# An antibody Fv on a Fructobacillus acetyltransferase

The starting design is an antibody Fv that sits light chain first on its target, the ribosomal-protein-alanine N-acetyltransferase of Fructobacillus. CDR-L1 supplies most of the interface, assisted by CDR-L2, CDR-L3 and part of the framework. The structures described here, and every effect on binding, are a model's predictions rather than measurements.

Target: MLRAATNEDLEMIAGIAESAFGQHNPLPRNLIAQQLSAGRVSYLIDGSGAAFISFSQVLDEIEIYDLAVVKGRQGQGIGQVLFNTFLQEYADNHFFLEVAEGNLAARHIYEKMGFQQYHERSNYYQDGQTAILMEKKP

Starting design: VH: EVQLVQSGAEVKKPGASVKVSCKASGYTFTRYSIHWVRQAPGQGLEWIGGIFFRLGTKVYRRKFQGRVTMTADTSTSTVYMELSSLRSEDTAVYYCARAVGGGVFDVWGQGTLVTVSS VL: DVQVTQSPSSLSASVGDRVTITCRSSQSDPLLIELATYSWYLHKPGKAPQLLIYETSRRASGVPDRFSGSGSGTDFTLTISSLQPEDFATYYCMQYLVLLATFGQGTKVEIK

Structure prediction before any mutation:
């Protein structure tokens, strides 16, 4: 079961992110605080408090950002359950995500989930790699 | 007791097809997916694909797409794997396996040797 | 396709030795890394494969506690704390991700 995060969940979310991503953590505490305060980015926390998914929504369009599972709970299927539950609960929406062009394995997996490439943006990442923009229609 | 019992060994010529059966017992057949895994001589385990009854779908490894077909008869609790256009490199022992939550292959069939020779 | 690479491909060991086998996935997409699950299997010639470890670190029913699993991200490990005569076999890790299973190439554990 997923629950929507509030400002009171800042330390939990930051803790999950630091655990999951380590030295490559894209979600420093201050960024999460700004996102929760501004209300444009939503965080859903799993029932165990071990994982979250973040996204933004404008009308019926959802852009998926990050999914994180605490390090000691990774590889146990928690992320898969969280992601599937999210997609089912929000199934009436039009989903968007991005994936590196060189990661063909990831692109094929997103295609099996019902995502399709609709655009690309050259020099999108800091290393100069193109992002493949993918969508999953309702 | 949960069991998967496979059909017997097969000898085939290149270009033929083979159909291997896997009969499940001891559990609710459609509750869990059934997968096929093979091992060629001197090689490791190779996943071929799976049939997912609760999802109503089948997923095959890309290298087998177009040559493999998985079917099931729920009245006899039996899954079939058919591999067509056989080549000598398809010589292997073929296993069926039941997957429980999260893709965990907890019960395996005894294996079926398929030999492809001219 | 995702590759799952085990190290070493083979090793020679004596009864009583501690054996460590590693498993690494080539998946680099941050979201998909969090979705994957990992399990370990034992395989002897003429026998069906046998589940040892699932969900990274959980032992299957009847598996002795000398077998343990650990890992995170894309790097996972199987450890046999004190090798027994019946443990000489080939060991496989398997990644499961969105209905797709991928086995590592295997690690053969032989008598020294």
């Amino acid at each position: 079961m997923l629950r929507a995060a509030t400002n009171e969940d800042l330390e939990m979310i930051a803790g999950i992110a630091e655990s999951a991503f380590g030295q490559h953590n894209p979600l420093p505490r201050n960024l999460i605080a700004q996102q929760l305060s501004a209300g444009r980015v939503s965080y859903l926390i799993d029932g165990s408090g071990a994982a979250f998914i973040s996204f933004s929504q404008v009308l019926d369009e959802i852009e998926i950002y990050d999914l994180a599972v605490v390090k000691g709970r990774q590889g146990q299927g928690i992320g898969q359950v969280l992601f599937n539950t999210f997609l089912q609960e929000y199934a009436d929406n039009h989903f968007f995500l991005e994936v590196a062009e060189g990661n063909l394995a990831a692109r094929h997996i997103y295609e099996k989930m019902g995502f399709q490439q609709y655009h690309e943006r050259s020099n999108y990442y800091q290393d100069g790699q193109t992002a493949i923009l993918m969508e999953k229609k309702p | 007791e949960v069991q998967l019992v496979q059909s017997g060994a097969e000898v085939k010529k290149p270009g033929a097809s083979v159909k291997v059966s896997c009969k499940a017992s001891g559990y609710t057949f459609t509750r869990y997916s059934i997968h096929w895994v093979r091992q060629a001589p001197g090689q490791g385990l190779e996943w071929i694909g799976g049939i997912f009854f609760r999802l109503g779908t089948k997923v095959y490894r890309r290298k087998f797409q177009g040559r493999v077909t998985m079917t099931a008869d729920t009245s006899t609790s039996t899954v079939y794997m058919e591999l067509s256009s056989l080549r000598s490199e398809d010589t292997a022992v073929y296993y069926c396996a039941r997957a429980v939550g999260g893709g965990v292959f907890d019960v395996w069939g005894q294996g079926t040797l398929v030999t492809v020779s001219s | 396709d995702v590759q799952v690479t085990q190290s070493p491909s083979s090793l020679s060991a004596s009864v009583g030795d501690r054996v460590t086998i590693t498993c690494r996935s080539s998946q680099s997409d941050p979201l998909l890394i969090e979705l994957a699950t990992y399990s370990w299997y034992l395989h002897k010639p003429g026998k069906a494969p046998q589940l040892l470890i699932y969900e990274t670190s959980r032992r299957a029913s009847g598996v002795p506690d000398r077998f343990s699993g650990s890992g995170s991200g894309t790097d996972f490990t199987l450890t046999i704390s004190s090798l027994q005569p019946e443990d000489f076999a080939t060991y496989y890790c398997m990644q499961y991700l969105v209905l797709l299973a991928t086995f590592g190439q295997g690690t053969k554990v032989e008598i020294k």

Binder residues carry H: or L: for the heavy or light chain, and target residues have no prefix. Numbering runs sequentially along each chain and follows no antibody scheme. Each round modifies the incumbent, the best design so far, and is compared with it.

## CDR-L1 along the target's helices and loops

Round 1 tests L:S28G + L:L31Q. L:Ser28 hydrogen-bonds to Asn103, and L:Leu31 lies against Phe83. Predicted affinity falls sharply, and the variant cannot be placed reliably on the target. Glycine has no hydroxyl to offer, and glutamine is a polar partner for an aromatic ring, so either change could be responsible.

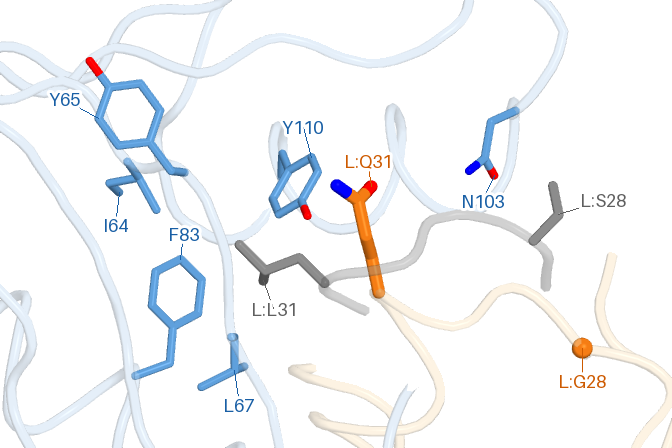
L:S28G + L:L31Q is shown with Leu67, Phe83 and Asn103, with old side chains gray, new ones orange and target residues blue. These views use one predicted model apiece and draw its polar contacts as dashes; only those that persist from model to model count as bonds in the text.

Round 2 makes L:D29G + L:L32Y. Both original residues touch Ala106 and Tyr110; the aspartate also hydrogen-bonds to Tyr110, and the leucine reaches Ile109. The pair is disfavored by the calculation. Its binding geometry is uncertain, but a lost hydrogen bond or a ring crowding the helix would be a plausible cost.

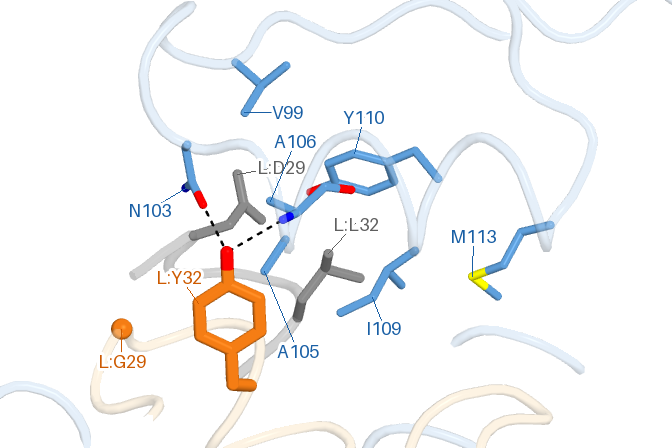
L:D29G + L:L32Y appears beside Ala106, Ile109 and Tyr110.

In round 3, L:Y38L replaces a tyrosine whose backbone hydrogen-bonds to that of Gly75. Predicted binding is reduced, and no dependable complex emerges. Leucine has the same backbone groups, so this contact does not explain the result.

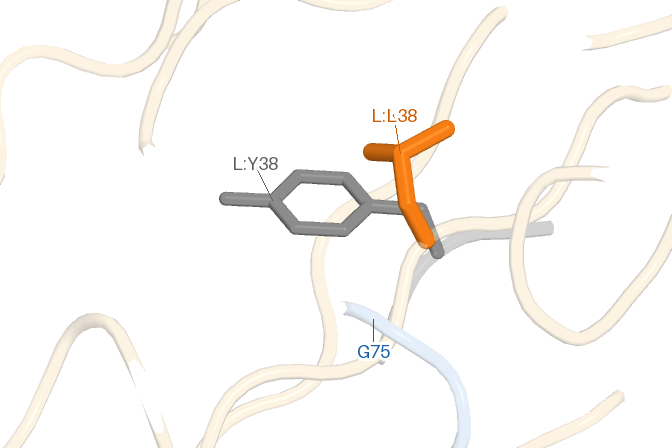
L:Y38L is drawn with Gly75.

Round 4 applies L:S28L alone to the serine bonded to Asn103. The variant is expected to be a weaker binder. Its contacts are unresolved, but a leucine side chain cannot hydrogen-bond, which suggests a preference here for something small and polar.

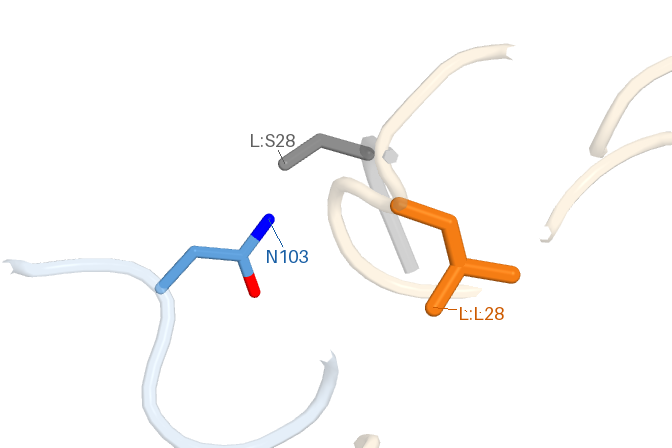
L:S28L is shown next to Asn103.

Round 5 introduces L:L35N where leucine nestles among Leu67, Gly79, Gln80 and Phe83. This is a far poorer predicted binder, with no trustworthy placement. Asparagine is similar in shape but polar, and burying its amide against Leu67 and Phe83 probably costs hydrogen bonds to water that go unreplaced.

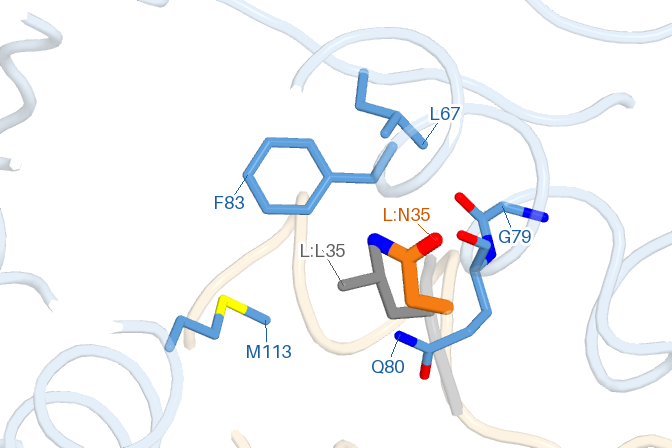
L:L35N, laid onto the incumbent's pose, is shown with Leu67, Gly79, Gln80 and Phe83.

## Around Gln76 and Ile109

Round 6 combines L:E55N + L:L97S. L:Glu55 of CDR-L2 rests against Gln76, and L:Leu97 of CDR-L3 against Ile109. The calculation strongly disfavors the pair and leaves its orientation in doubt. Both side chains become shorter and may no longer reach their partners.

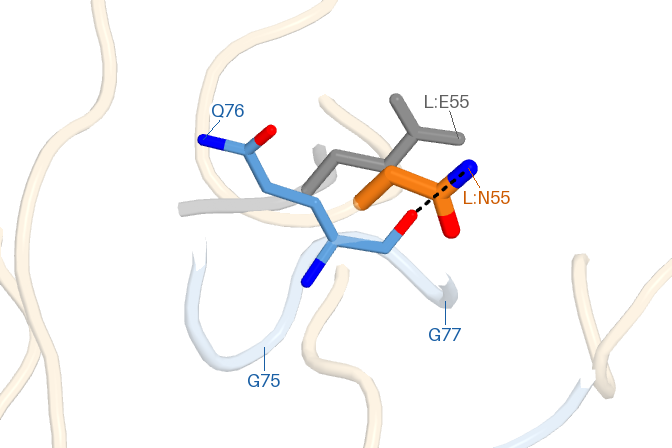
L:E55N is drawn with Gly75, Gln76 and Gly77.

Round 7, L:T37Y + L:E55T, changes the same glutamate and a threonine lying along Gly75, Gln76 and Gly77. Predicted binding is greatly reduced, and the new contacts cannot be assigned. Tyrosine may be too bulky so near the target's backbone, though losing the glutamate could matter as much.

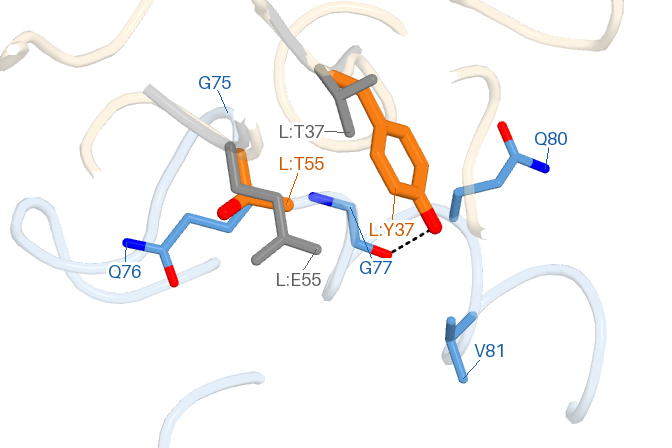
L:T37Y + L:E55T appears with Gly75, Gln76, Gly77 and Gln80.

With L:E55Y + L:L97V, round 8 again alters the partners of Gln76 and Ile109. Predicted affinity falls steeply, without a well-defined complex. Valine keeps the hydrophobic character but shortens the reach, while tyrosine trades charge for bulk. Their effects cannot be separated.

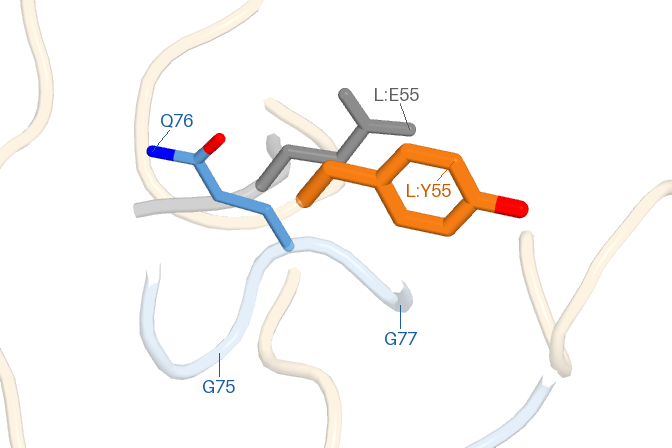
L:E55Y is shown beside Gly75, Gln76 and Gly77.

Round 9, still working from the starting design, makes L:T37V at the threonine alongside Gly75 to Gly77. Predicted binding is improved, and the variant becomes the incumbent. Valine only grazes those residues and Gln80, so tighter contact is not the explanation. Exchanging a hydroxyl for a methyl at nearly constant size may make the position easier to shield from water.

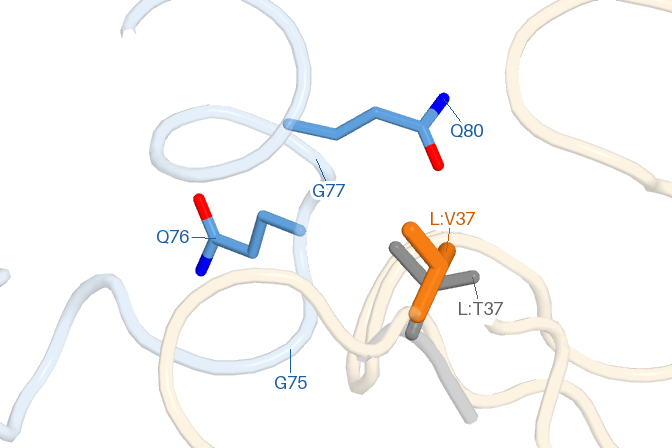
L:T37V is drawn with Gly75, Gln76, Gly77 and Gln80.

## CDR-H3 and the stretch from Gln74 to Gln80

Round 10 makes H:A99L at a CDR-H3 alanine with no persistent target contact. The substitution is favored by the calculation and carried forward. Leucine makes no lasting contact either, but the backbone of H:Gly102 now hydrogen-bonds to Gln80. The larger side chain may act indirectly, by positioning its loop.

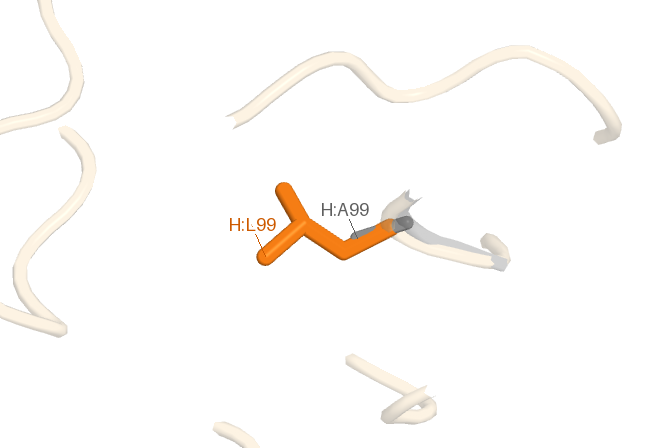
H:A99L is shown with no target residue near enough to draw.

Round 11 tests H:V104T + L:T56A. H:Val104 has no regular partner on the target, whereas L:Thr56 hydrogen-bonds to the backbone of Gln74 and Gly75. Predicted affinity rises, and both substitutions join the incumbent. H:Thr104 remains unengaged, L:Ala56 sits against Gly75, and the framework residue L:Phe76 gains contact with Gln74. A closer fit may offset the lost hydrogen bonding, but neither substitution can be credited alone.

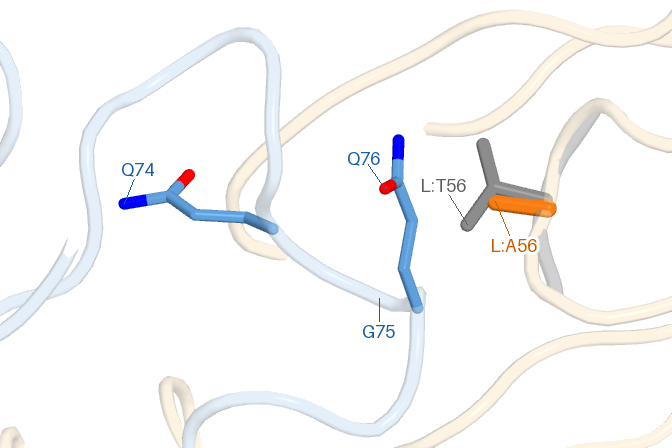
L:T56A appears with Gln74, Gly75 and Gln76.

## The surface around Leu67, Gln80 and Phe83

In round 12, L:L31V shortens a leucine that touches both Leu67 and Phe83 in the incumbent. The variant is expected to be a much weaker binder. Valine merely brushes Leu67 and Tyr110 and misses Phe83. Elsewhere, H:Val59 meets Lys112 while L:Ala56 leaves Gly75. Hydrophobicity without sufficient length appears inadequate here.

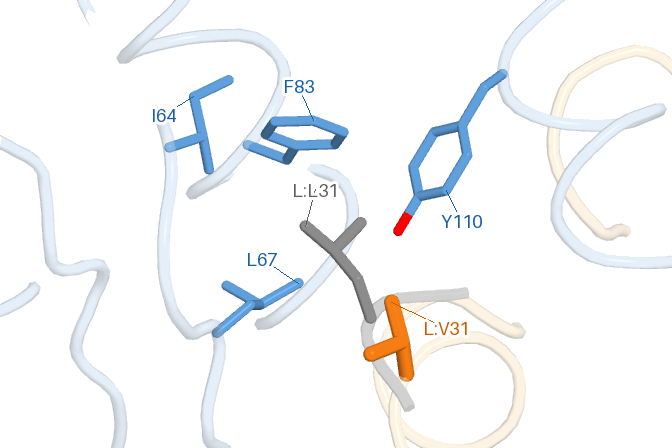
L:L31V is shown among Ile64, Leu67, Phe83 and Tyr110.

Round 13 brings L:A36T + L:Y96S. The alanine has only glancing contact with Gly75 and Gln76, as does the tyrosine with Gln80. The pair is strongly disfavored by the calculation. Both new residues remain marginal contacts. L:Ala56 gains Gln76 and L:Leu100 gains Ile109, but the bond from H:Gly102 to Gln80 disappears. One or both original residues may support the arrangement of the binding loops.

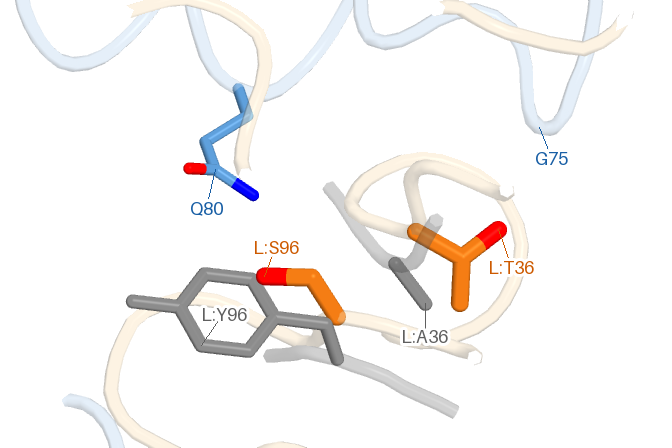
L:A36T + L:Y96S is drawn with Gly75 and Gln80.

Round 14 makes L:E34L + L:L97D. The glutamate lies across Leu67, Ala68 and Val69 and hydrogen-bonds to Gln74; the leucine meets Ile109. The result is a far poorer predicted binder. L:Leu34 touches Leu67, Val69 and Gln74 without that bond, and L:Asp97 scarcely reaches Ile109. Among other shifts in CDR-L1, Asn103 bonds to L:Asp29 instead of L:Gln27 and L:Ser28. The missing bond to Gln74 and a charge beside hydrophobic Ile109 are both plausible penalties.

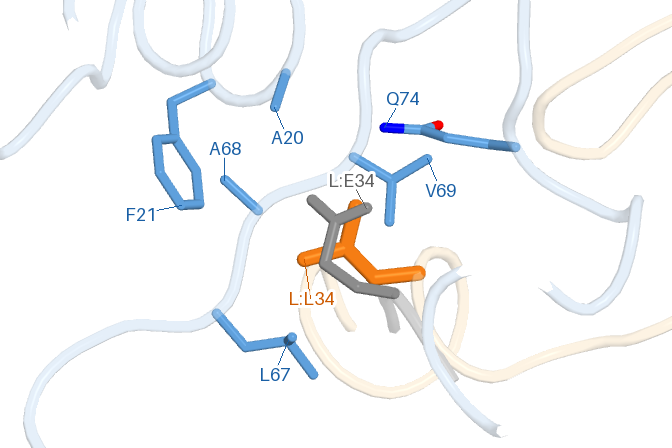
L:E34L appears with Leu67, Ala68, Val69 and Gln74.

Round 15 applies H:G102T + L:L31I to the glycine bonded to Gln80 and the leucine against Leu67 and Phe83. Predicted binding is improved, and both are kept. H:Thr102 preserves the backbone bond and adds packing against Gly77 and Gln80, while L:Ile31 retains both of leucine's partners. The added surface may explain the gain, although no round isolates it. Isoleucine branches as valine does, suggesting that valine's difficulty is its shorter reach.

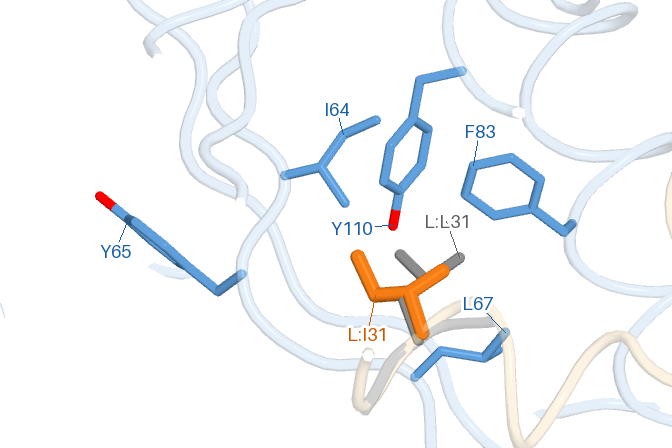
L:L31I is shown with Ile64, Tyr65, Leu67, Phe83 and Tyr110.

## The interface as a whole

The best design of the series carries H:A99L + H:G102T + H:V104T + L:L31I + L:T37V + L:T56A. It is a far better predicted binder than the starting design, and its interface is modelled with confidence.

Best design: VH: EVQLVQSGAEVKKPGASVKVSCKASGYTFTRYSIHWVRQAPGQGLEWIGGIFFRLGTKVYRRKFQGRVTMTADTSTSTVYMELSSLRSEDTAVYYCARLVGTGTFDVWGQGTLVTVSS VL: DVQVTQSPSSLSASVGDRVTITCRSSQSDPILIELAVYSWYLHKPGKAPQLLIYEASRRASGVPDRFSGSGSGTDFTLTISSLQPEDFATYYCMQYLVLLATFGQGTKVEIK

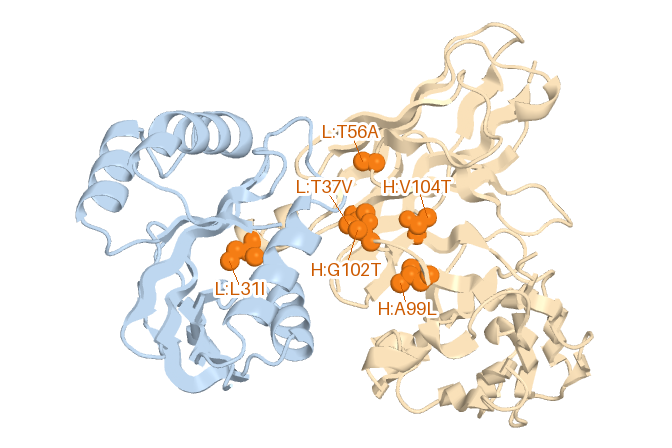
The whole complex is shown with the target pale blue, the binder pale orange and side chains that differ from the start as orange spheres.

The predictions favor aliphatic side chains of sufficient reach on two hydrophobic patches: leucine or isoleucine at L:31 and leucine at L:35 against Leu67 and Phe83, and L:Leu32 and L:Leu97 against Ile109. Around these they favor hydrogen-bonding partners, namely L:Ser28 for Asn103, L:Asp29 for Tyr110 and L:Glu34 for Gln74. Single substitutions support the preferences at L:28, L:31 and L:35, while the others rest on paired changes.

Along Gln74 to Gln80, the favored design uses compact residues, L:Val37, L:Ala56 and H:Thr102, and retains L:Tyr38 and L:Glu55, with H:Leu99 apparently helping from outside the interface. The predictions argue against polar or shortened side chains on the hydrophobic patches and against removing the hydrogen bonds beside them. More tentatively, they discourage a bulky ring at L:37 and replacing L:Ala36 and L:Tyr96 together, however slight their direct contacts look.